# Substitutions in a nanobody directed at a bacterial DUF5615 domain-containing protein

The nanobody covered a surface near the C-terminal end of its target, a bacterial DUF5615 domain-containing protein, where a helix and a strand presented a mixture of nonpolar and charged side chains.

Target sequence: MKILLDECIDRRLAGEIAGHDVKTVEDMRWKGVRNGRLLSLCEKEFDVFITVDQNLPHQQNLAALNIAVLILAAPTNKLSDLKRLVPMILAELPIAKRGRATTIKYP

Starting nanobody sequence: QLQLVESGGGLVQAGGSLRLSCTASGSLRPAGWFRQGPGKEREFVAVISRDGRTTYYVDSVKGRFTISRDNAKNTLYLQMNSLKSEDTAVYYCAALDADWPQEMYWGKGTRVTVSS

Predicted starting complex, target first:
Amino acid sequence: MKILLDECIDRRLAGEIAGHDVKTVEDMRWKGVRNGRLLSLCEKEFDVFITVDQNLPHQQNLAALNIAVLILAAPTNKLSDLKRLVPMILAELPIAKRGRATTIKYP
Amino acid sequence: QLQLVESGGGLVQAGGSLRLSCTASGSLRPAGWFRQGPGKEREFVAVISRDGRTTYYVDSVKGRFTISRDNAKNTLYLQMNSLKSEDTAVYYCAALDADWPQEMYWGKGTRVTVSS
């Protein structure tokens, strides 16, 4: 699948998501683009957008977008904490629903 | 709120087998097993996608443990064969709820003790 990582996510997480085409917002030269426009750009080229922004579903009408959103919720946003979510990310990716946000949380 | 209840833990001899079950109050998306051994951090064991076609295992259990699911019963299983003393842990079920809003939920755990 084609996956976009939000700019706040450590780019090294891309290497942990094996078997997928993973790009960052910086790779696409979309750094600094506001969430509404970013999601509109993203839905044309990507299947999934991964972010740590838990407010995104409250700020954007995801149901109108042709993109699946995964929200990573860990104790910190450090790579070591986000990396622990990768098995659940990999299992969700094949069945993630476009126009929905799914929160993957690790205590 | 999704509720997860594990069962099937117990005391078993090394080389033996156990089957863990996790019954959910609702439909599961990806679901998995994690474990916490004495003095250790909670670690990933196995995960299965909603359709049951994709599985991942930690290397130390590959070939010995099998994750499966019965979506009609909202139940997740972990078949544990060729058990070793290092498999001694509290085993936790974790899952994403299939409905909106979706969050990851955890059970209270079931204890597995493997004696030498």
């Amino acid at each position: 699948m084609k996956i976009l990582l939000d700019e706040c996510i450590d780019r090294r997480l891309a290497g942990e998501i094996a078997g997928h085409d993973v790009k960052t917002v910086e790779d696409m030269r979309w750094k600094g683009v506001r969430n509404g426009r970013l999601l509109s750009l993203c839905e044309k080229e990507f299947d999934v957008f991964i972010t740590v922004d838990q407010n995104l579903p409250h700020q954007q009408n995801l149901a109108a977008l042709n993109i699946a959103v995964l929200i990573l919720a860990a104790p910190t946003n450090k790579l070591s904490d986000l990396k622990r979510l990768v098995p659940m990310i990999l299992a969700e990716l094949p069945i993630a629903k476009r126009g929905r946000a799914t929160t993957i949380k690790y205590p | 709120q999704l509720q997860l209840v594990e069962s099937g833990g117990g005391l078993v001899q090394a080389g033996g087998s156990l089957r863990l079950s996790c019954t959910a109050s609702g439909s599961l998306r990806p679901a998995g097993w994690f474990r916490q051994g004495p003095g250790k951090e909670r670690e990933f064991v196995a995960v299965i996608s909603r359709d049951g076609r994709t599985t991942y295992y930690v290397d130390s259990v590959k070939g010995r443990f099998t994750i499966s699911r019965d979506n009609a019963k909202n139940t997740l299983y972990l078949q544990m064969n060729s058990l070793k003393s290092e498999d001694t842990a509290v085993y936790y079920c974790a899952a994403l709820d299939a409905d909106w809003p979706q969050e990851m939920y955890w059970g209270k755990g079931t204890r597995v003790t493997v004696s030498s």

All structures were computer-generated, and the effects on binding were predicted from them rather than measured. Residues are numbered sequentially along each chain, without an antibody numbering scheme.

Initially, binder Pro30, Phe44, Val47 and Tyr56 lay against the target helix, while binder Phe34, Arg42, Gln102 and Trp106 met the strand. The binder's Leu96 and Met104 touched both. Each step was compared with the baseline, the best design up to that point.

## Step 1: Ala98→Leu

Ala98→Leu was predicted to diminish binding and was not kept. The alanine had no steady contact with the target, and the leucine variant could not be placed reliably, so the contacts did not explain the loss.

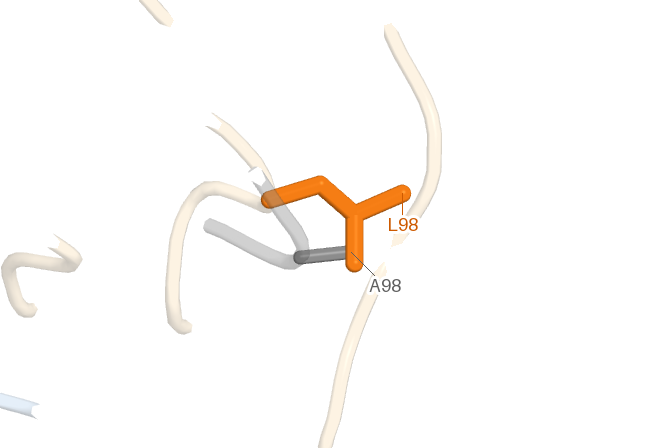
Ala98→Leu, with the old side chain gray and the new one orange; target residues, blue in close-ups, are too distant to be drawn here. These views use one predicted model apiece and draw its polar contacts as dashes; the text follows the consensus of the predictions, so the two can differ.

## Step 2: Leu96→Tyr

With Leu96→Tyr, the modelled interaction got weaker. Leucine had rested against target Glu92 and Thr102, between helix and strand. The variant had no dependable binding geometry, perhaps because a rigid aromatic ring fitted that space poorly. Leucine stayed.

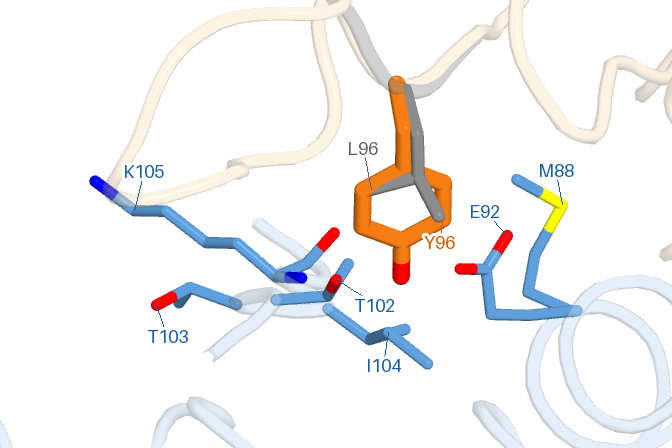
Leu96→Tyr laid onto the earlier design's pose, with target Met88, Glu92, Thr102 and Ile104.

## Step 3: Arg50→Tyr + Thr54→Leu + Gln102→Phe

Arg50→Tyr + Thr54→Leu + Gln102→Phe was predicted to boost binding and became the baseline. Phe102 gave up glutamine's hydrogen bond to target Thr102 but still lay against that residue, reached target Arg100, and preserved the backbone pairing with target Thr103. Leu54 met target Pro94, where threonine had made no lasting contact, whereas Tyr50 only grazed target Ile95, against which arginine had rested.

Binder Tyr56 and Glu103 also gained contacts with target Ala91 and Thr103, respectively. Greater burial of nonpolar surface may have helped, but no single substitution could be credited.

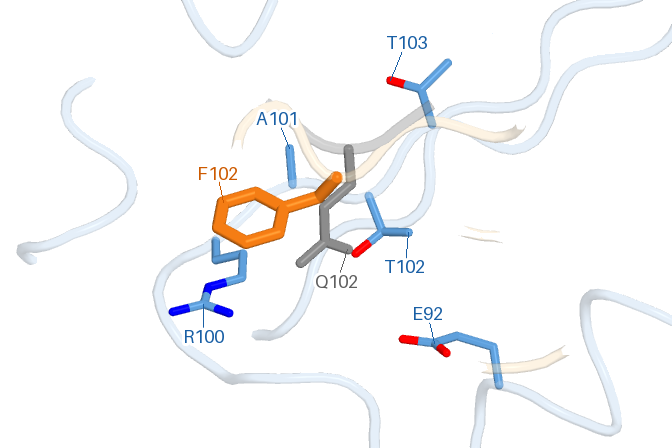
Gln102→Phe beside target Arg100, Thr102 and Thr103.

## Step 4: Glu103→Ser

Glu103→Ser left predicted binding essentially unchanged and was not adopted. Glutamate had touched target Thr103 and formed a salt bridge with target Lys105; the shorter serine scarcely reached either. The bridge apparently added little, as often happens when pairing charges costs them favorable interactions with water.

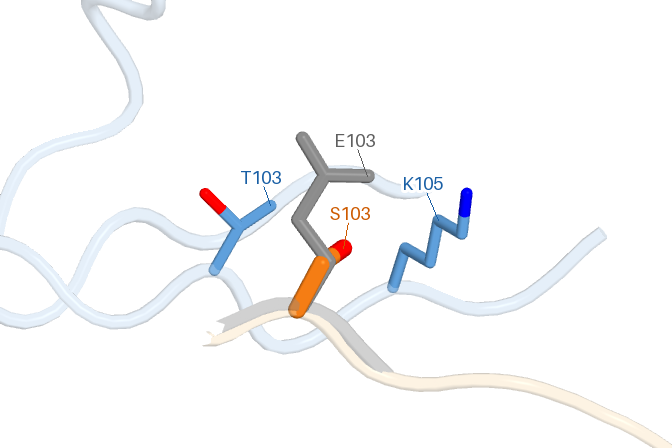
Glu103→Ser with target Thr103 and Lys105.

## Step 5: Val47→Gln + Tyr56→Leu + Leu96→His

Val47→Gln + Tyr56→Leu + Leu96→His was far inferior by the score and was discarded. Val47 had covered target Pro87, Met88 and Ala91, Tyr56 had met target Leu90 and Ala91, and Leu96 had spanned target Met88, Glu92, Thr102 and Ile104. No reliable complex emerged. Polar groups plausibly suited this largely nonpolar patch poorly, although the individual effects were not separated.

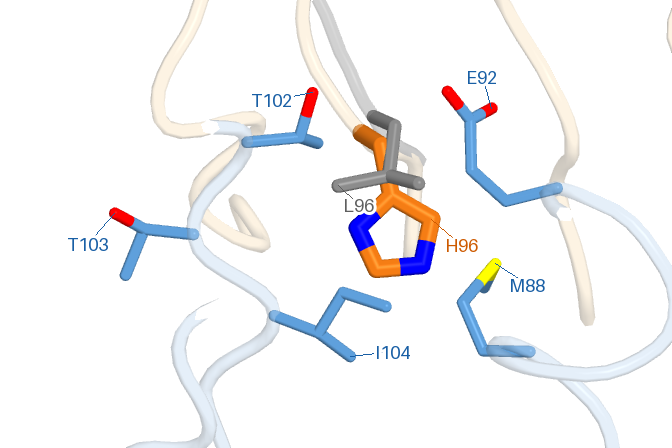
Leu96→His superimposed on the earlier design's pose, among target Met88, Glu92, Thr102 and Ile104.

## Step 6: Val47→Met

Val47→Met was expected to reduce affinity sharply, so valine remained. Its compact side chain had fitted against target Pro87, Met88 and Ala91, whereas the methionine variant could not be positioned with confidence. Since methionine is also nonpolar, the likely difficulty was its length or shape.

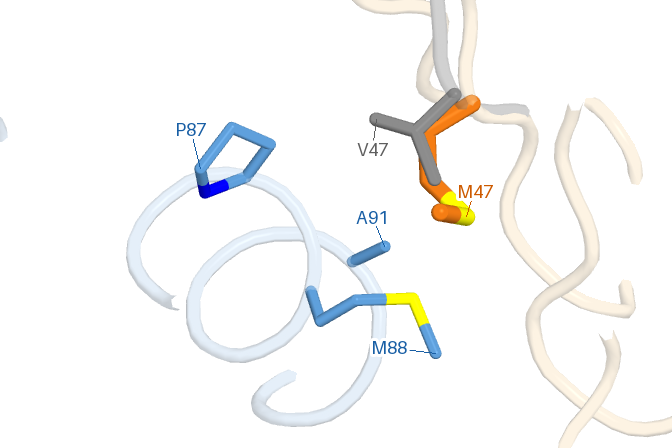
Val47→Met facing target Pro87, Met88 and Ala91.

## Step 7: Ser49→Arg

The modelled interaction got much weaker with Ser49→Arg, which was rejected. Serine had lightly brushed target Ala91, and the variant's placement was uncertain. A long, charged side chain may have had too little room so near the helix.

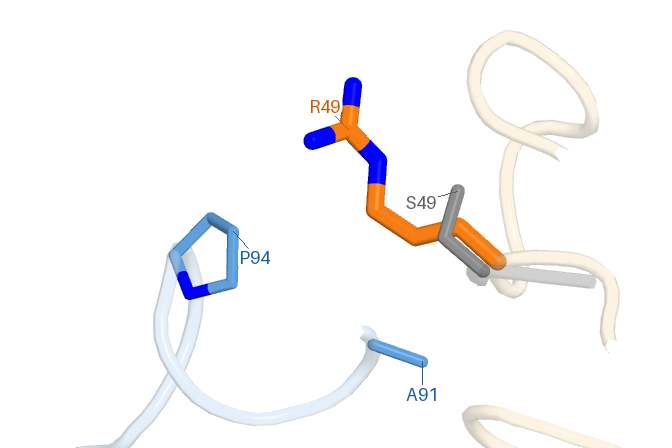
Ser49→Arg near target Ala91 and Pro94.

## Step 8: Ser49→Thr + Leu96→Lys + Phe102→Tyr

Ser49→Thr + Leu96→Lys + Phe102→Tyr was predicted to diminish binding greatly, and the baseline stood. The original residues had approached target Ala91, bridged helix and strand, and covered target Arg100 and Thr102, respectively. Their replacements gave no trustworthy arrangement. Burying lysine's charge beside target Met88 and Ile104 could have been costly, but the other substitutions may also have contributed.

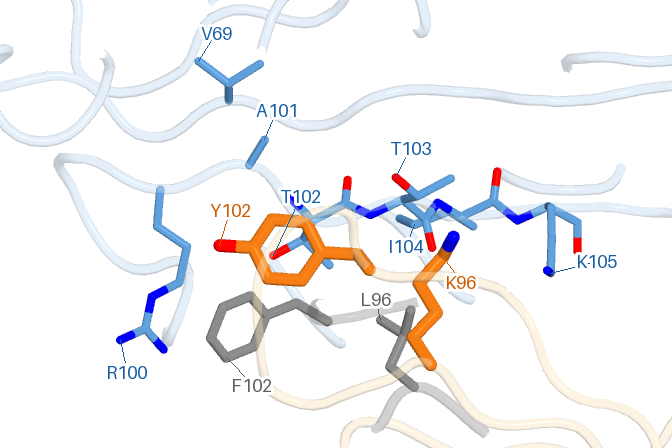
Leu96→Lys + Phe102→Tyr laid onto the earlier design's pose, with target Val69 and Arg100 through Lys105.

## Step 9: Ala31→Val + Tyr56→Arg + Glu103→Arg

By the score, Ala31→Val + Tyr56→Arg + Glu103→Arg was markedly inferior and was dropped. Without a credible complex, only the former contacts offered clues. Valine added bulk where alanine had skimmed target Met88, Arg56 replaced a ring lying on target Leu90 and Ala91, and Arg103 reversed the charge facing target Lys105. Any of these might have interfered.

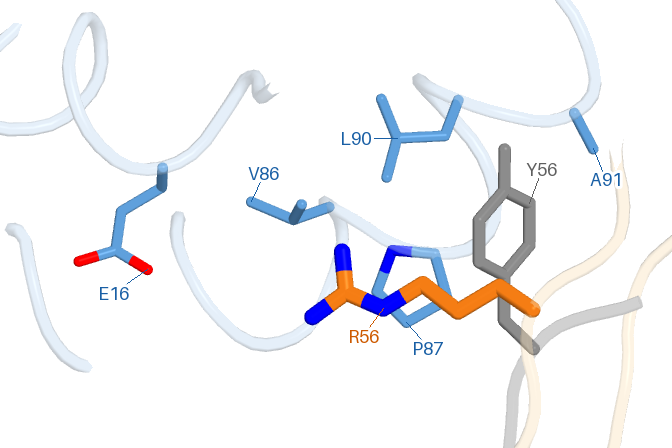
Tyr56→Arg with target Glu16, Pro87, Leu90 and Ala91.

## Step 10: Arg29→Gly

Arg29→Gly was expected to enhance affinity and was carried forward. Arginine had formed a salt bridge with target Glu92 and had both touched target Ile95 and hydrogen-bonded to its backbone. Glycine made no persistent contact, but neighboring binder Pro30 now settled against that isoleucine, while binder Val47 lost target Ala91.

The arginine's interactions may not have repaid the cost of immobilizing it, or glycine's flexibility may have let the loop sit more comfortably.

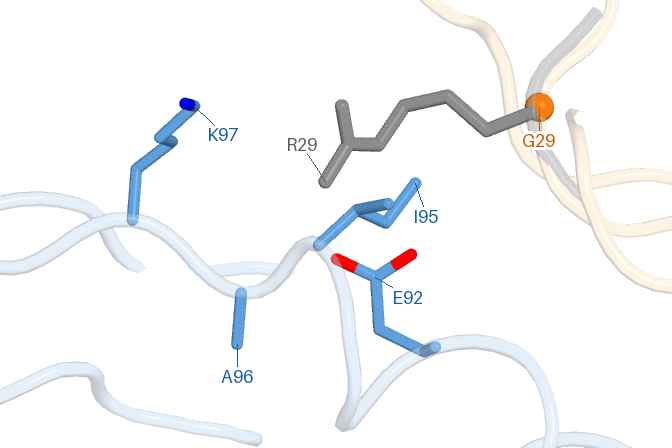
Arg29→Gly beside target Glu92, Ile95, Ala96 and Lys97.

## Step 11: Phe102→His

Phe102→His was about level with the baseline by the score, and phenylalanine was retained. Histidine kept the contact with target Thr102 and the backbone bond to target Thr103, but no longer lay against target Arg100. The salt bridge from binder Glu103 to target Lys105 also disappeared. Either ring therefore seemed adequate along this strand.

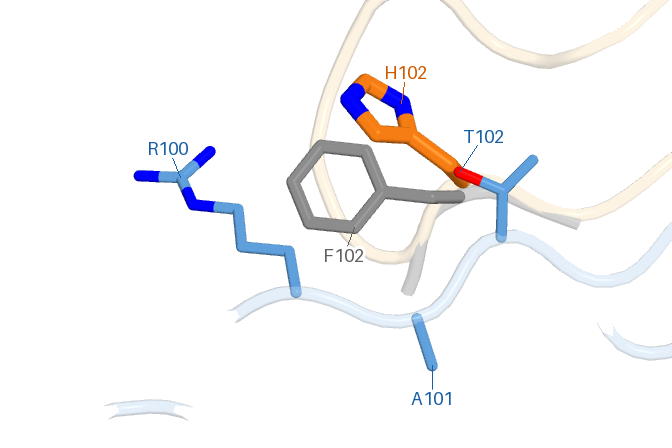
Phe102→His alongside target Arg100, Ala101 and Thr102.

## Step 12: Thr55→Lys + Leu96→Thr + Phe102→Gln

Thr55→Lys + Leu96→Thr + Phe102→Gln made the modelled interaction far weaker and was set aside. Thr55 had made no regular target contact, whereas Leu96 and Phe102 had both rested on target Thr102 and nearby residues. The variant found no convincing orientation, possibly because both of these nonpolar side chains became smaller and polar together.

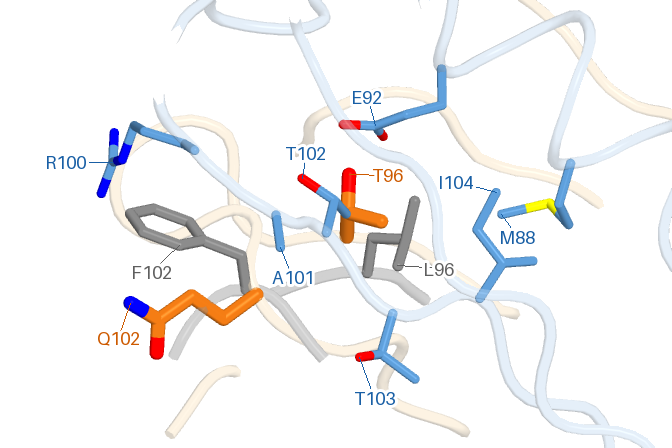
Leu96→Thr + Phe102→Gln with target Met88, Glu92, Arg100, Thr102 and Ile104.

## Step 13: Leu54→Asn + Leu96→Val + Glu103→Asp

Leu54→Asn + Leu96→Val + Glu103→Asp was expected to reduce affinity substantially and was not kept. Val96 lost leucine's contacts with target Met88 and Ile104 and only grazed target Glu92 and Thr102. Asn54 remained marginally near target Pro94, much as leucine had been. Asp103 held the salt bridge to target Lys105 but lost target Thr103. Although binder Val47 regained target Ala91, the combined changes appeared to loosen the center of the interface.

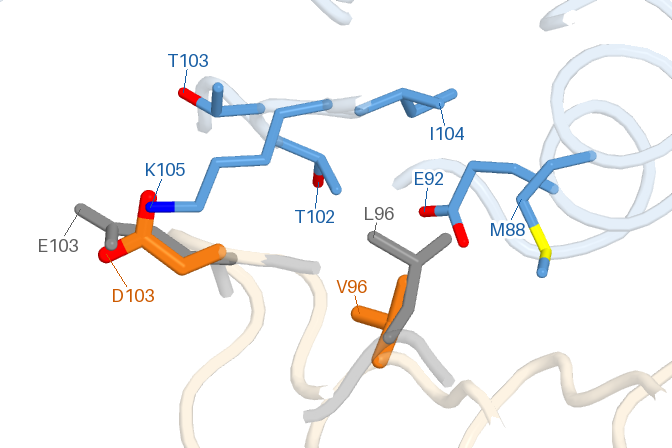
Leu96→Val + Glu103→Asp with target Met88, Glu92 and Thr102 through Lys105.

## Step 14: Pro30→Val

Pro30→Val was inferior by the score, so proline stayed. Both residues met target Ala91 and Glu92, but valine exchanged target Ile95 for target Met88. Binder Leu96 lost that methionine and binder Glu41 no longer rested on target Arg84, though binder Val47 recovered target Ala91. The branched side chain may have shifted the binder's seating on the helix.

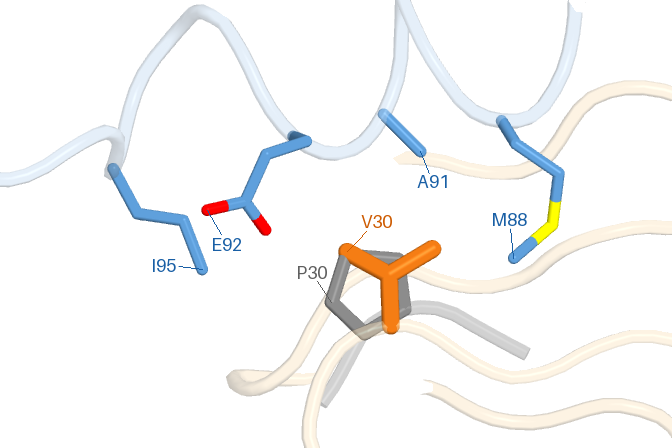
Pro30→Val against target Met88, Ala91, Glu92 and Ile95.

## Step 15: Pro30→Ala

Expected affinity hardly changed with Pro30→Ala, and the baseline was retained. Alanine lost target Ile95 but kept target Ala91 and Glu92, adding a backbone hydrogen bond to the latter; binder Ser49 also closed against target Ala91. Unlike proline, alanine has a backbone NH to donate, and it lacks valine's branching, which may explain why it was tolerated.

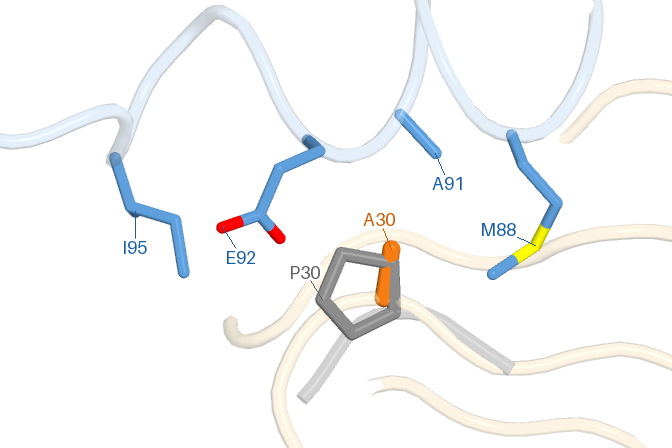
Pro30→Ala against target Met88, Ala91, Glu92 and Ile95.

## Step 16: Ala98→Leu

Ala98→Leu was predicted to boost binding and entered the baseline. Where alanine had made no sustained contact, leucine lightly touched target Ile95 and Arg100, and binder Ser49 came to rest on target Ala91. These small changes explained the gain only partly. The same substitution had been unfavorable in step 1, so its value apparently depended on the substitutions accepted since.

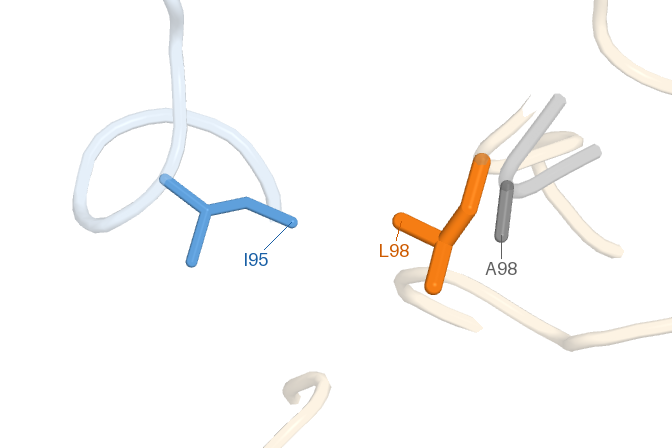
Ala98→Leu near target Ile95.

## Step 17: Leu96→Val

Leu96→Val left the modelled interaction about as strong as before and was not adopted. Valine still reached target Met88, Glu92, Thr102 and Ile104, though only faintly. Binder Glu103 gained target Thr103, while binder Pro30 lost target Ile95. A smaller aliphatic residue thus seemed acceptable here, suggesting that valine alone might not account for step 13, although that baseline differed.

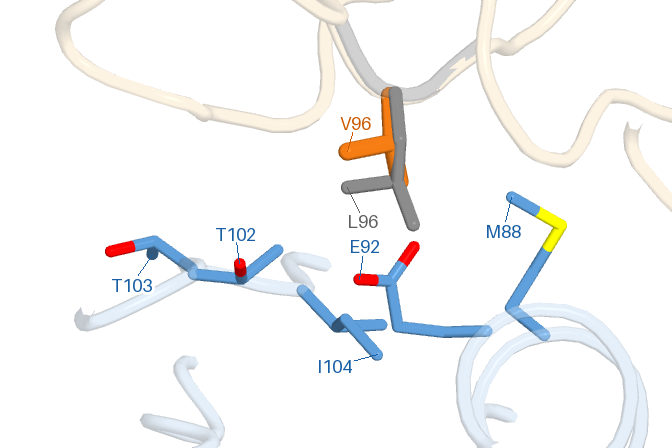
Leu96→Val among target Met88, Glu92, Thr102 and Ile104.

## Step 18: Leu96→Val + Trp100→Asp + Phe102→Gln

Leu96→Val + Trp100→Asp + Phe102→Gln was predicted to diminish binding severely and was rejected. Val96 retained only target Thr102. Gln102 kept a backbone hydrogen bond with target Thr103 but lost the ring's contacts, and Asp100 just reached target Arg100, where tryptophan had had no stable partner.

Binder Pro101 moved against target Arg100 and Thr102 and paired with the backbone of target Thr103, while binder Met104 lost its own bond there and binder Pro30 left target Ile95. This suggested that the loop had slipped along the strand.

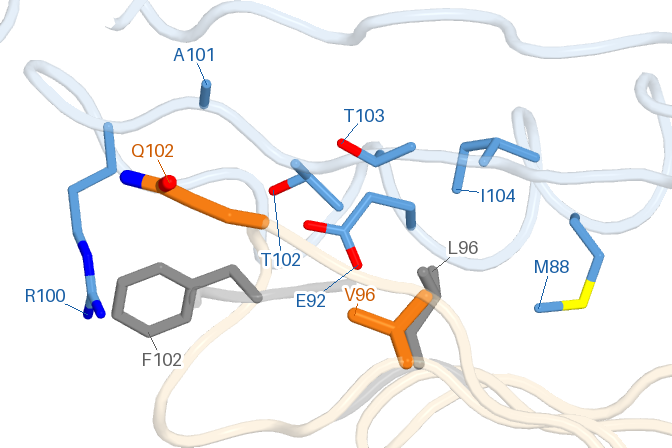
Leu96→Val + Phe102→Gln with target Met88, Glu92 and Arg100 through Ile104.

## Step 19: Ile48→Trp + Glu103→Phe + Met104→Glu

Ile48→Trp + Glu103→Phe + Met104→Glu proved far inferior by the score and was discarded. Ile48 had skirted target Ala91, Glu103 had paired with target Lys105, and Met104 had nestled against target Met88, Ile104 and Lys105. The variant's position could not be established. A carboxylate in methionine's largely nonpolar setting was a plausible cause, as was tryptophan's bulk.

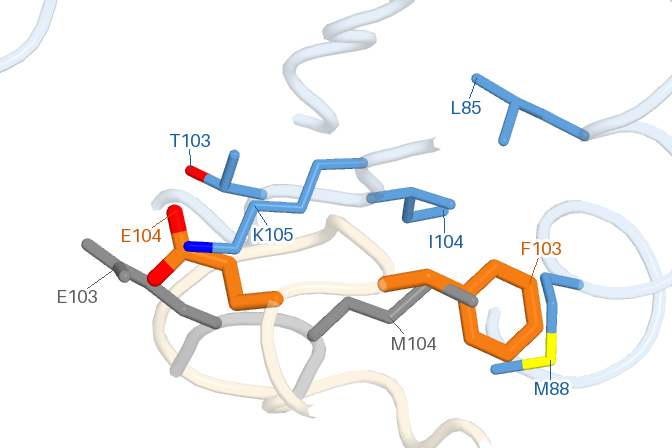
Glu103→Phe + Met104→Glu overlaid on the earlier design's pose, with target Leu85, Met88, Ile104 and Lys105.

## Arg29→Gly + Arg50→Tyr + Thr54→Leu + Ala98→Leu + Gln102→Phe

The best design combined the substitutions from steps 3, 10 and 16. It was far superior to the start by the score, and its interface was predicted with confidence.

Final nanobody sequence: QLQLVESGGGLVQAGGSLRLSCTASGSLGPAGWFRQGPGKEREFVAVISYDGRLTYYVDSVKGRFTISRDNAKNTLYLQMNSLKSEDTAVYYCAALDLDWPFEMYWGKGTRVTVSS

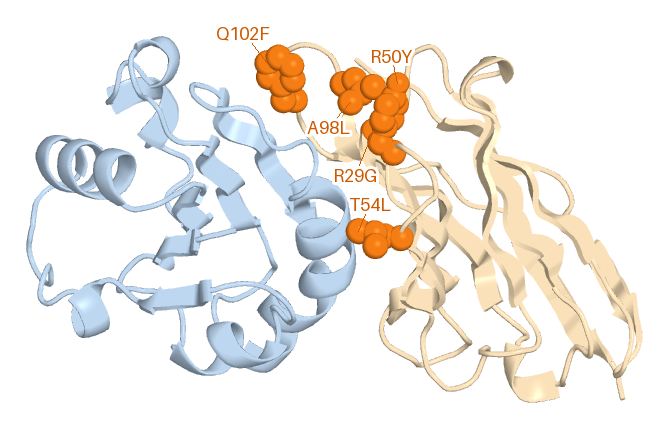
The whole final complex, with the target pale blue, the binder pale orange and the side chains that differ from the start as orange spheres.

## What the predictions favored

The predictions favored a nonpolar center, with binder Leu96 and Met104 covering target Met88 and Ile104. Position 96 tolerated valine alone, but every variant with an aromatic, polar or charged residue there fared worse, mostly alongside other substitutions. Along the helix, compact binder residues were preferred: valine at 47, serine at 49, and proline or alanine at 30, flanked by aromatic Phe44 and Tyr56. Glycine was favored over arginine at 29, and leucine at 98 helped only in the later background.

Along the strand, the preferred binder paired the backbones of residues 102 and 104 with target Thr103 and carried phenylalanine or histidine at 102. Binder Phe34, Arg42 and Trp106 surrounded target Tyr106, and binder Glu41 formed a salt bridge with target Arg84, although these positions were never varied. The salt bridge from binder Glu103 appeared dispensable. The predictions argued against long side chains at binder positions 47 and 49, valine at 30, charge in the nonpolar center, and shrinking residues 96 and 102 together.